# Shaping a minibinder for ribosome-binding factor A

The target is ribosome-binding factor A from Chloroflexota, possibly a single domain of it.

Target sequence: MARTREISKQRIQEGLHQVLADLLRLELRDERLQFVTITSVALDAALATAEVWVCAPAGKPNLQSKILAALDENSPLLRRELAARVRLRRIPALRFRWDPAPDHAAHMEDLIASLPDAHA

Starting minibinder: QSPSLKSLKVEFELVRKFLRKLKELIEKKGKEKAKEYFDEAEEGVKYAEEMKKEFRKRHPELAGELDEIAEELRSLFEELERLLNQ

This is the structural model for those sequences.
């Protein structure tokens, strides 16, 4: 019997997240992706598109665009490897998005460190 | 917790810490040293509100876990705004 749509979608998202993380760590040889972390995977309601949110340690100003380009370049390979590892009738298209929260957290830590000490 | 939720909680907690320290700076050292940080305080709260909005779209079942701290951020900012504009 088919599971409820929300439970099935959550399970599929978790499976995609795990397999994609493993592929990035173990199978891809693109040096631009060496330190990339997948923070979230969100499927649309039709299960046709997966938004894959990523981050990396802070670096040079254009690091974000280089990483997103590298992920797009590797998307056909990632989809083929997903097809071999997950039990889905159709592998969703992958849309890679930058997760700004880790970068902003680092920015906030820097701001906090820059504040004059109120008790000095 | 999902990685995205964990990251947002850390982010919101850091914004809260920043706002609290900025308030303390105003109280102890006066508002002149604090004025240069007002734009960053405003941007931090606006960012948190937008990230909560986007997170709700992706994970509506978890979005409520951010509500209390987001309201606290708004309240802290409104207080800072009053203190700096007196």
């Amino acid at each position: 019997m088919a599971r409820t749509r929300e439970i099935s979608k959550q399970r599929i998202q978790e499976g995609l997240h795990q397999v994609l993380a493993d592929l990035l760590r173990l199978e891809l040889r693109d040096e631009r992706l060496q330190f990339v972390t997948i923070t979230s995977v969100a499927l649309d309601a039709a299960l046709a598109t997966a938004e894959v949110w990523v981050c990396a340690p802070a670096g040079k100003p254009n690091l974000q665009s280089k990483i997103l380009a590298a992920l797009d370049e590797n998307s056909p390979l990632l989809r083929r490897e997903l097809a071999a590892r997950v039990r889905l009738r159709r592998i969703p298209a992958l849309r890679f998005r930058w997760d700004p929260a880790p970068d902003h957290a680092a920015h906030m830590e820097d701001l906090i460190a820059s504040l004059p000490d109120a008790h000095a | 917790q999902s990685p995205s939720l964990k990251s947002l909680k850390v982010e919101f907690e850091l914004v809260r810490k920043f706002l609290r320290k900025l308030k303390e700076l105003i109280e102890k050292k006066g508002k002149e040293k604090a004025k240069e940080y007002f734009d960053e305080a405003e941007e931090g709260v606006k960012y948190a509100e937008e990230m909560k909005k986007e997170f709700r779209k992706r994970h509506p079942e978890l979005a409520g876990e951010l509500d209390e701290i987001a309201e606290e951020l708004r309240s802290l900012f409104e207080e800072l705004e009053r203190l700096l504009n007196q």

Every structure and binding outcome here is computed, with no experimental measurement behind it.

## Helix 1 and its neighbours

The first variant makes two swaps in the binder's helix 1, Leu14→Lys and Leu25→Ala. It is predicted to bind more weakly than the start, which remains the running best. Lys14 still lies against the target's Ala105 and Glu109, and adds a salt bridge to the latter. Ala25, however, only grazes target Pro116, where leucine covered both Pro116 and Ala118, and the binder's Glu24 loses its hydrogen bond to target His119. The lost packing may outweigh the new charge pair.

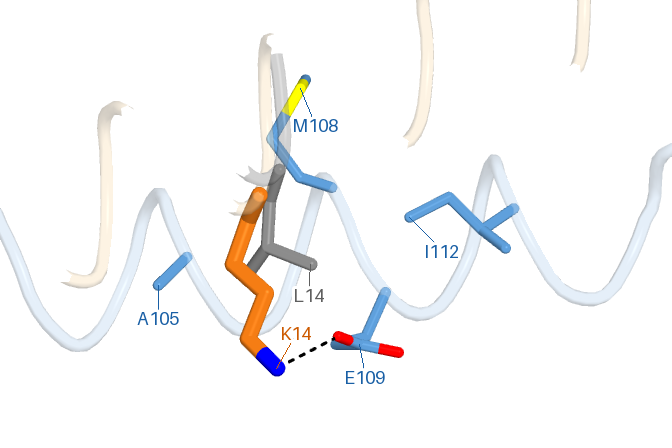
Leu14→Lys, with the old side chain in gray, the new one in orange, and target Ala105, Met108, Glu109 and Ile112 in blue. Only one of the repeated predictions is pictured each time, with dashes for its possible hydrogen bonds; only those that persist from model to model count as bonds in the text.

Glu11→Gln with Phe18→Gln, also in helix 1, brings a large predicted loss. The variant cannot be placed reliably on the target, so only the old contacts offer clues. Glu11 hydrogen-bonds to the target's His104 and the backbone of Ala105, while Phe18 nestles among its Met108, Leu111, Ile112 and Leu115. A polar amide is probably a poor substitute for a ring on that greasy patch, though either swap could contribute.

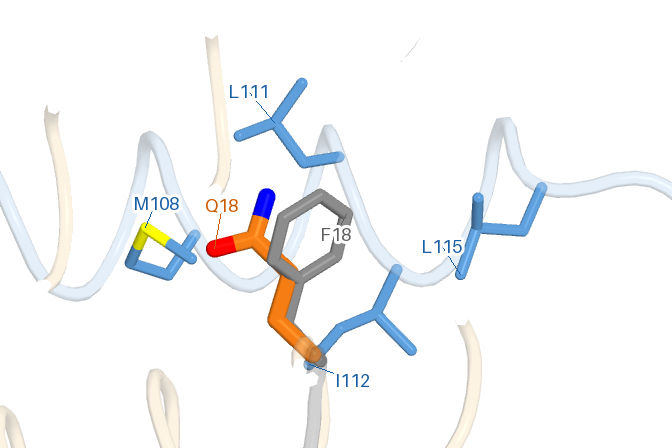
Phe18→Gln, overlaid on the earlier design's pose, with target Met108, Leu111, Ile112 and Leu115.

Next, Glu11→Leu is paired with Met51→Phe in helix 2. The variant ranks higher and becomes the running best. Leu11 trades the glutamate's hydrogen bonds for packing against target His104 and Ala105. Phe51 reaches the target's Pro100, Ala101 and His104, where methionine met only Pro100. Broader nonpolar contact around His104 plausibly pays for the lost hydrogen bonds, including those from binder Lys29 and Tyr47 to the backbones of target Ala120 and Pro100. Neither swap can take the credit alone.

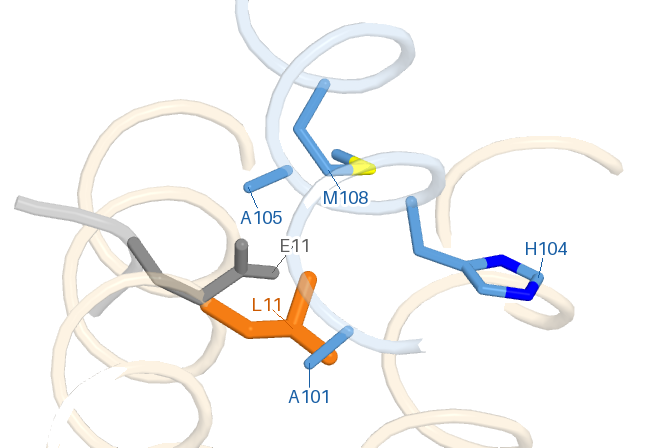
Glu11→Leu beside target Ala101, His104, Ala105 and Met108.

Glu24→Ala, farther along helix 1, leaves predicted binding about the same and is not kept. In the running best, this glutamate has no stable partner on the target, and alanine merely brushes target Ala118. There seems to be little to lose or gain here.

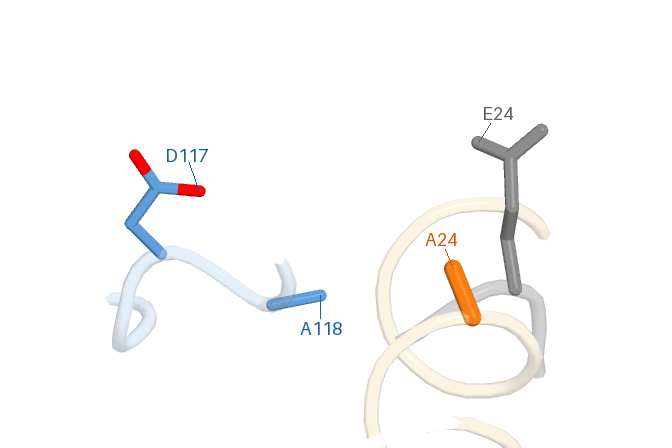
Glu24→Ala near target Asp117 and Ala118.

Another variant combines Pro3→Phe, in the binder's N-terminal loop, with Leu11→Tyr and Phe51→Tyr. It is expected to be a weaker binder. Phe3 finds target Thr39, where proline had no lasting contact. Both tyrosines keep their predecessors' packing, and Tyr51 adds a hydrogen bond to target His104. These contacts do not explain the loss, a reminder that extra interactions need not improve a design.

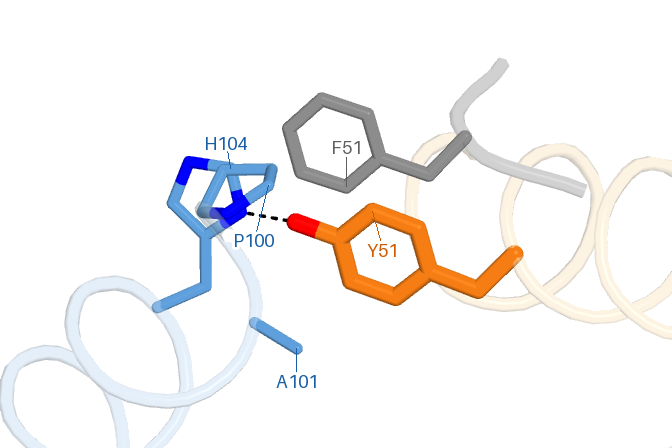
Phe51→Tyr with target Pro100, Ala101 and His104.

With Phe18→Trp, Lys21→Phe and Leu25→Phe along one face of helix 1, the design ranks far lower. No trustworthy bound arrangement emerges. In the running best, Phe18 covers the hydrophobic patch, Lys21 rests on target Ile112 and Leu115, and Leu25 meets target Pro116. Adding so much bulk on successive turns may prevent the helices from settling together.

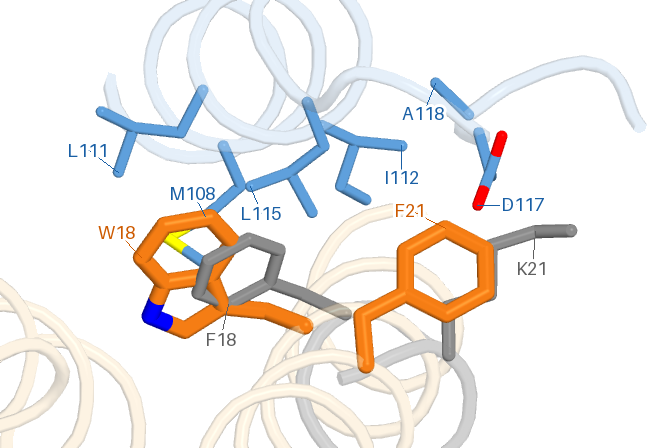
Phe18→Trp and Lys21→Phe with target Met108, Leu111, Ile112, Leu115, Asp117 and Ala118.

## The loops and the rim of the interface

Ser2→Val in the N-terminal loop, Val10→Arg in helix 1 and His59→Tyr in the loop after helix 2 together give a predicted gain. All three join Leu11 and Phe51 in the running best. Beforehand, Ser2 and His59 hold no consistent contact, and Val10 only skims target Ala105. Now the backbone of Val2 hydrogen-bonds to target Trp53, and Arg10 forms a salt bridge with target Glu109. Tyr59 lays its ring against the same tryptophan while hydrogen-bonding to target Glu51. Putting idle positions to work likely explains the gain, though their separate shares are unknown.

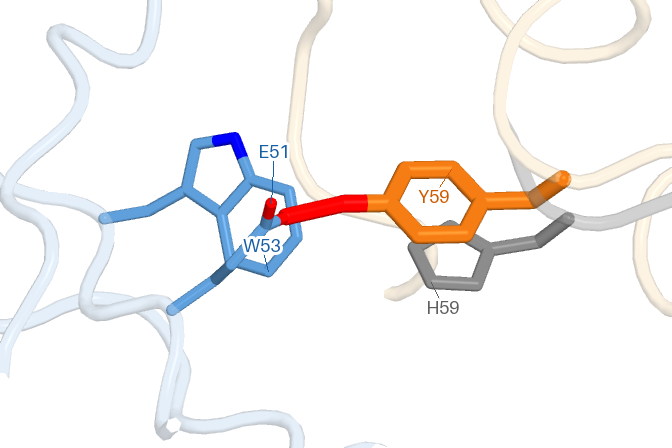
His59→Tyr with target Glu51 and Trp53.

Glu65→Gln, in helix 3, ranks about level with the running best and is left behind. Neither side chain engages the target in a sustained way, so removing this charge appears to matter little.

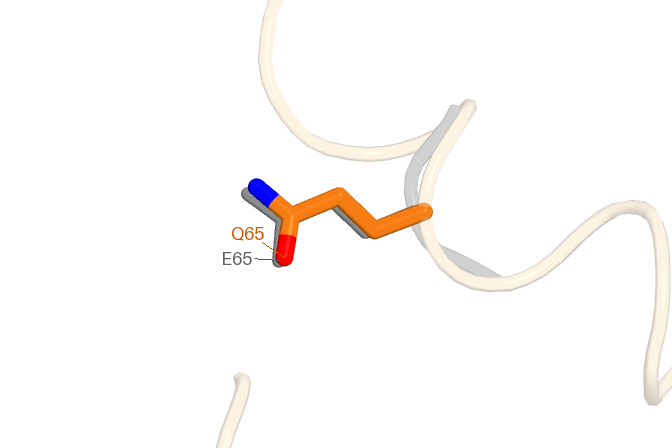
Glu65→Gln, with no target residue close enough to show.

Tried alone, Pro3→Phe is a predicted loss. In the current running best, Pro3 sits against target Pro100 and Ala101. Phenylalanine goes instead to the target's Ser40 and Trp53, while the binder's Ser4 loses both its packing on Trp53 and its backbone hydrogen bond to target Asp99. The larger ring seems to find its contacts at a neighbour's expense.

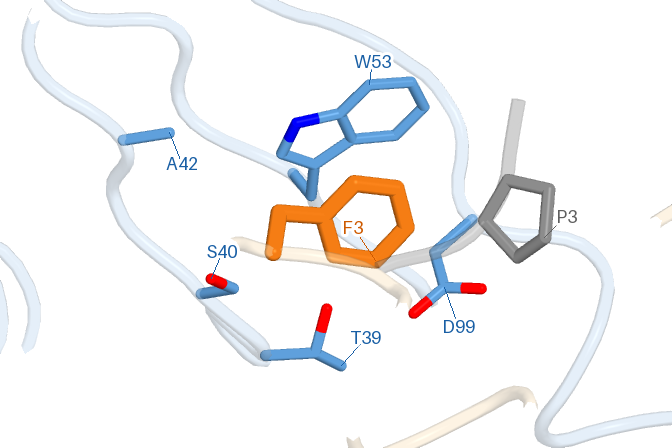
Pro3→Phe, with the old binder overlaid on the new pose, near target Thr39, Ser40, Ala42, Trp53 and Asp99.

## Along the target's C-terminal helix

A variant carrying Val15→Met and Phe18→Trp in helix 1, plus Tyr37→Phe in helix 2, is predicted to bind more weakly. Met15 touches target Met108 as valine did, and Trp18 covers the same residues as phenylalanine, so the patch can accommodate a tryptophan. Phe37 keeps target Leu115 but loses Pro116 and, lacking a hydroxyl, the hydrogen bond to the backbone of target Ser114. That thinner contact may be the cost, or the larger helix 1 residues may fit less well.

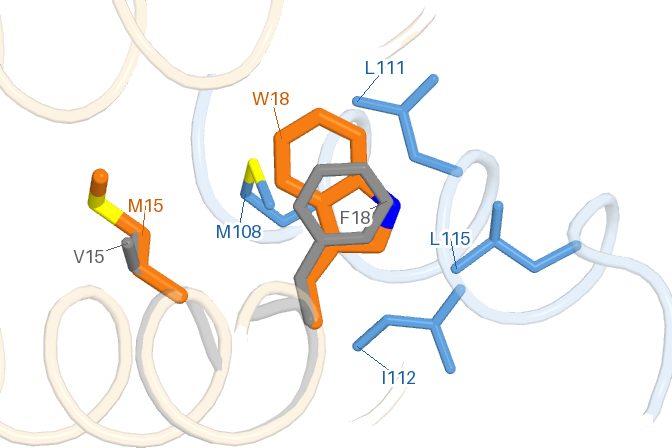
Phe18→Trp and Val15→Met against target Met108, Leu111, Ile112 and Leu115.

Leu11→Ser, together with Tyr37→Trp and Tyr47→His in helix 2, makes essentially no predicted difference, and the running best stands. Ser11 replaces leucine's packing with hydrogen bonds to the target's His104 and the backbone of Ala101. Trp37 gives up the tyrosine's hydrogen bond but spreads over target Ser114, Leu115 and Pro116, and His47 stays against His104 as tyrosine did. Packing and hydrogen bonding may be interchangeable here, although a tie can also hide opposing effects.

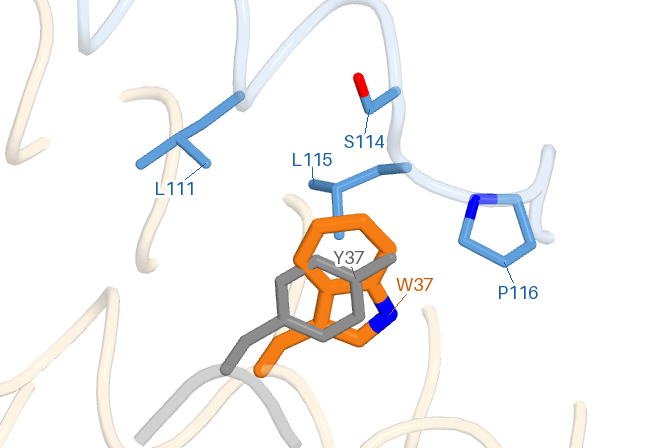
Tyr37→Trp beside target Leu111, Ser114, Leu115 and Pro116.

## Around the target's strands and Asp99

Combining Val2→Ser, Ser7→Asn early in helix 1, and Phe51→Arg produces a design that ranks lower. Ser2 lacks the backbone hydrogen bond to target Trp53, and Asn7 keeps target Pro102 but drops serine's bond to Asp99. Arg51 scarcely reaches target Pro100, where phenylalanine lay on both Pro100 and His104. The binder's Ser4 also leaves Trp53 for target Thr39. A shifted loop and the missing aromatic ring are both plausible causes.

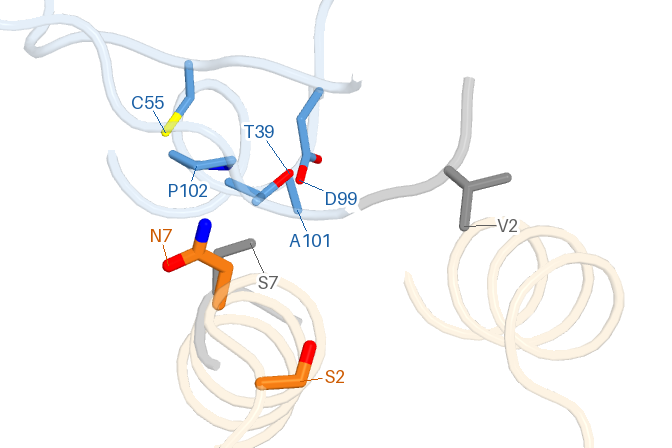
Ser7→Asn and Val2→Ser, with the old binder overlaid on the new pose, near target Thr39, Cys55, Asp99, Ala101 and Pro102.

The single swap Tyr59→Lys is expected to make a weaker binder. Lysine could in principle pair with target Glu51, but it settles on no partner. The tyrosine's hydrogen bond to Glu51 and its packing on target Trp53 both vanish, as does the backbone bond from binder Ser4 to target Asp99. This suggests that the site suits a rigid ring with a polar tip better than a flexible charged chain.

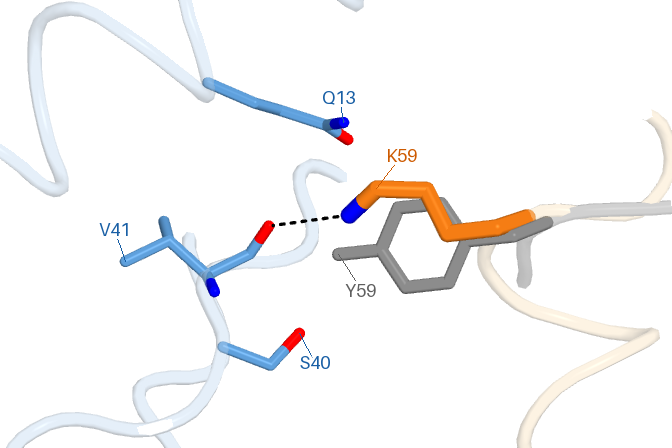
Tyr59→Lys, with the old binder overlaid on the new pose, near target Gln13, Ser40 and Val41.

Ser7→Asn returns alongside Lys29→Tyr, at the far end of helix 1, and Leu83→Ile in helix 3. The result is a large predicted loss. This time Asn7 keeps the hydrogen bond to target Asp99, and position 83 stays off the interface. Tyr29 binds target Asp117 in place of lysine's contacts with Ala118 and the Ala120 backbone, while binder Tyr37 loses its bond to the backbone of target Ser114. The target's tail may be held less favorably, but the contacts do not account for so large a drop.

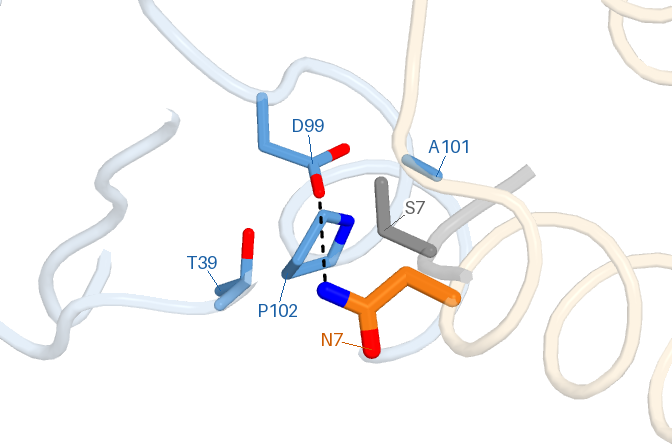
Ser7→Asn with target Thr39, Asp99, Ala101 and Pro102.

## The helical bundle and its N-terminal loop

With Lys52→Leu in helix 2, the design is predicted to bind more tightly, and the swap enters the running best. Contacts offer no explanation, since neither residue maintains one with the target. Leucine might steady the helix that carries neighbouring Phe51, but that is conjecture.

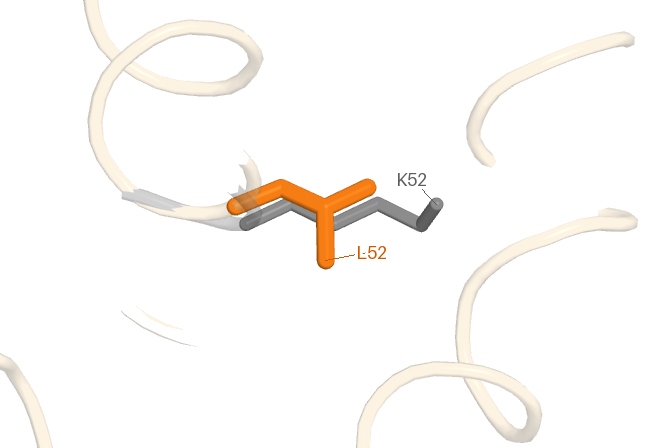
Lys52→Leu, with no target residue near enough to draw.

Ser7→His, Phe18→Thr and Leu22→Tyr, all in helix 1, are expected to give a much weaker binder. Its position on the target is too uncertain to read new contacts. In the running best, Ser7 hydrogen-bonds to target Asp99, Phe18 fills the hydrophobic patch, and Leu22 just brushes target Leu115. Small, polar threonine is a natural suspect, though the bulkier residues at 7 and 22 could also interfere.

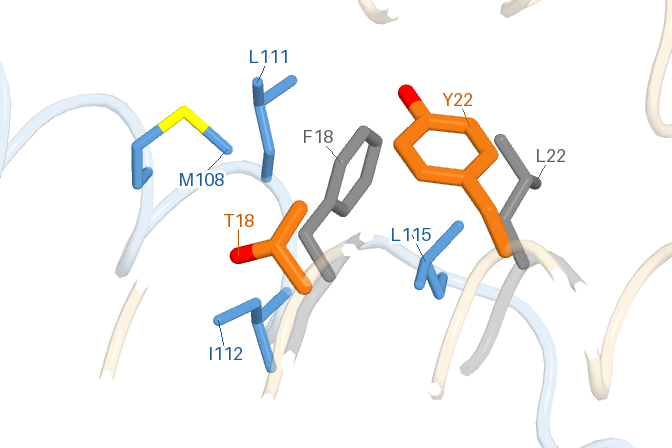
Phe18→Thr and Leu22→Tyr, overlaid on the earlier design's pose, with target Met108, Leu111, Ile112 and Leu115.

Pro3→Trp, on its own, ranks far lower. Proline rests on target Pro100, whereas tryptophan makes only glancing contact with target Thr39 and Asp99. Its neighbours let go too: binder Gln1 leaves target Pro100, and binder Val2 and Ser4 lose their hold on target Trp53. As with phenylalanine, the likely lesson is that compact, rigid proline positions this loop better than a large aromatic does.

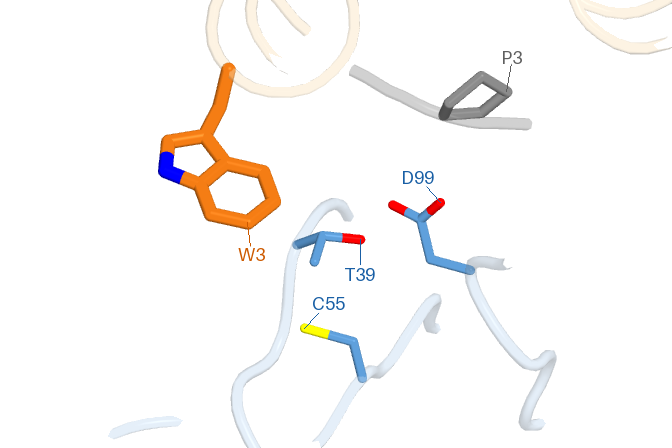
Pro3→Trp, with the old binder overlaid on the new pose, near target Thr39, Cys55 and Asp99.

## The whole interface

The best design overall carries Ser2→Val, Val10→Arg, Glu11→Leu, Met51→Phe, Lys52→Leu and His59→Tyr. It is predicted to bind far more tightly than the start, and its interface is modelled with confidence.

Final minibinder: QVPSLKSLKRLFELVRKFLRKLKELIEKKGKEKAKEYFDEAEEGVKYAEEFLKEFRKRYPELAGELDEIAEELRSLFEELERLLNQ

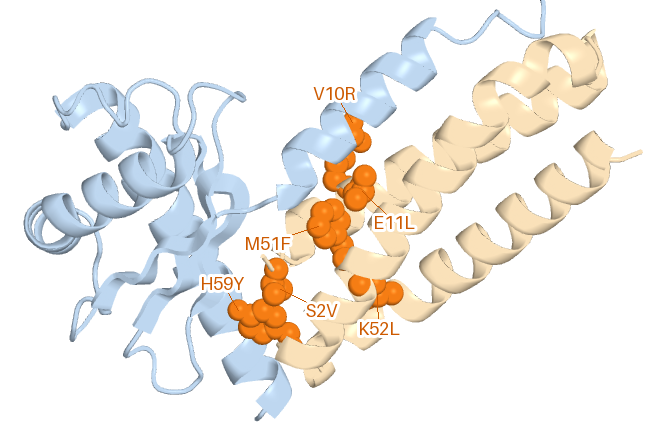
The final complex, with the target in pale blue, the binder in pale orange and the side chains that differ from the start as orange spheres.

The predictions favor a binder that covers the target's Met108, Leu111, Ile112 and Leu115 with nonpolar surface. The binder's Phe18 is central, and every variant replacing it ranks lower, although always with other swaps present. Binder Val15 and Lys21 flank it, while Leu25, Lys29 and Tyr37 continue the contact along the target's tail. Around target Pro100 and His104, the favored pair is Leu11 and Phe51, though serine at 11 and tryptophan at 37 are tolerated in one combination.

At the edges, the predictions favor a tyrosine at binder position 59 to meet target Glu51 and Trp53, and a proline at 3 in a loop that lies along target Trp53, Asp99 and Pro100. The best design also offers a small hydrogen-bonding serine at 7 to Asp99, places a positive arginine at 10 opposite target Glu109, and benefits from leucine at 52 without direct contact.

The changes to avoid, on these predictions, are large aromatics at binder position 3 and lysine at 59. With less certainty, because the swaps come in groups, the same goes for polar residues at 18, arginine at 51, tyrosine at 29, alanine at 25, and several bulky rings crowded onto the binding face of helix 1.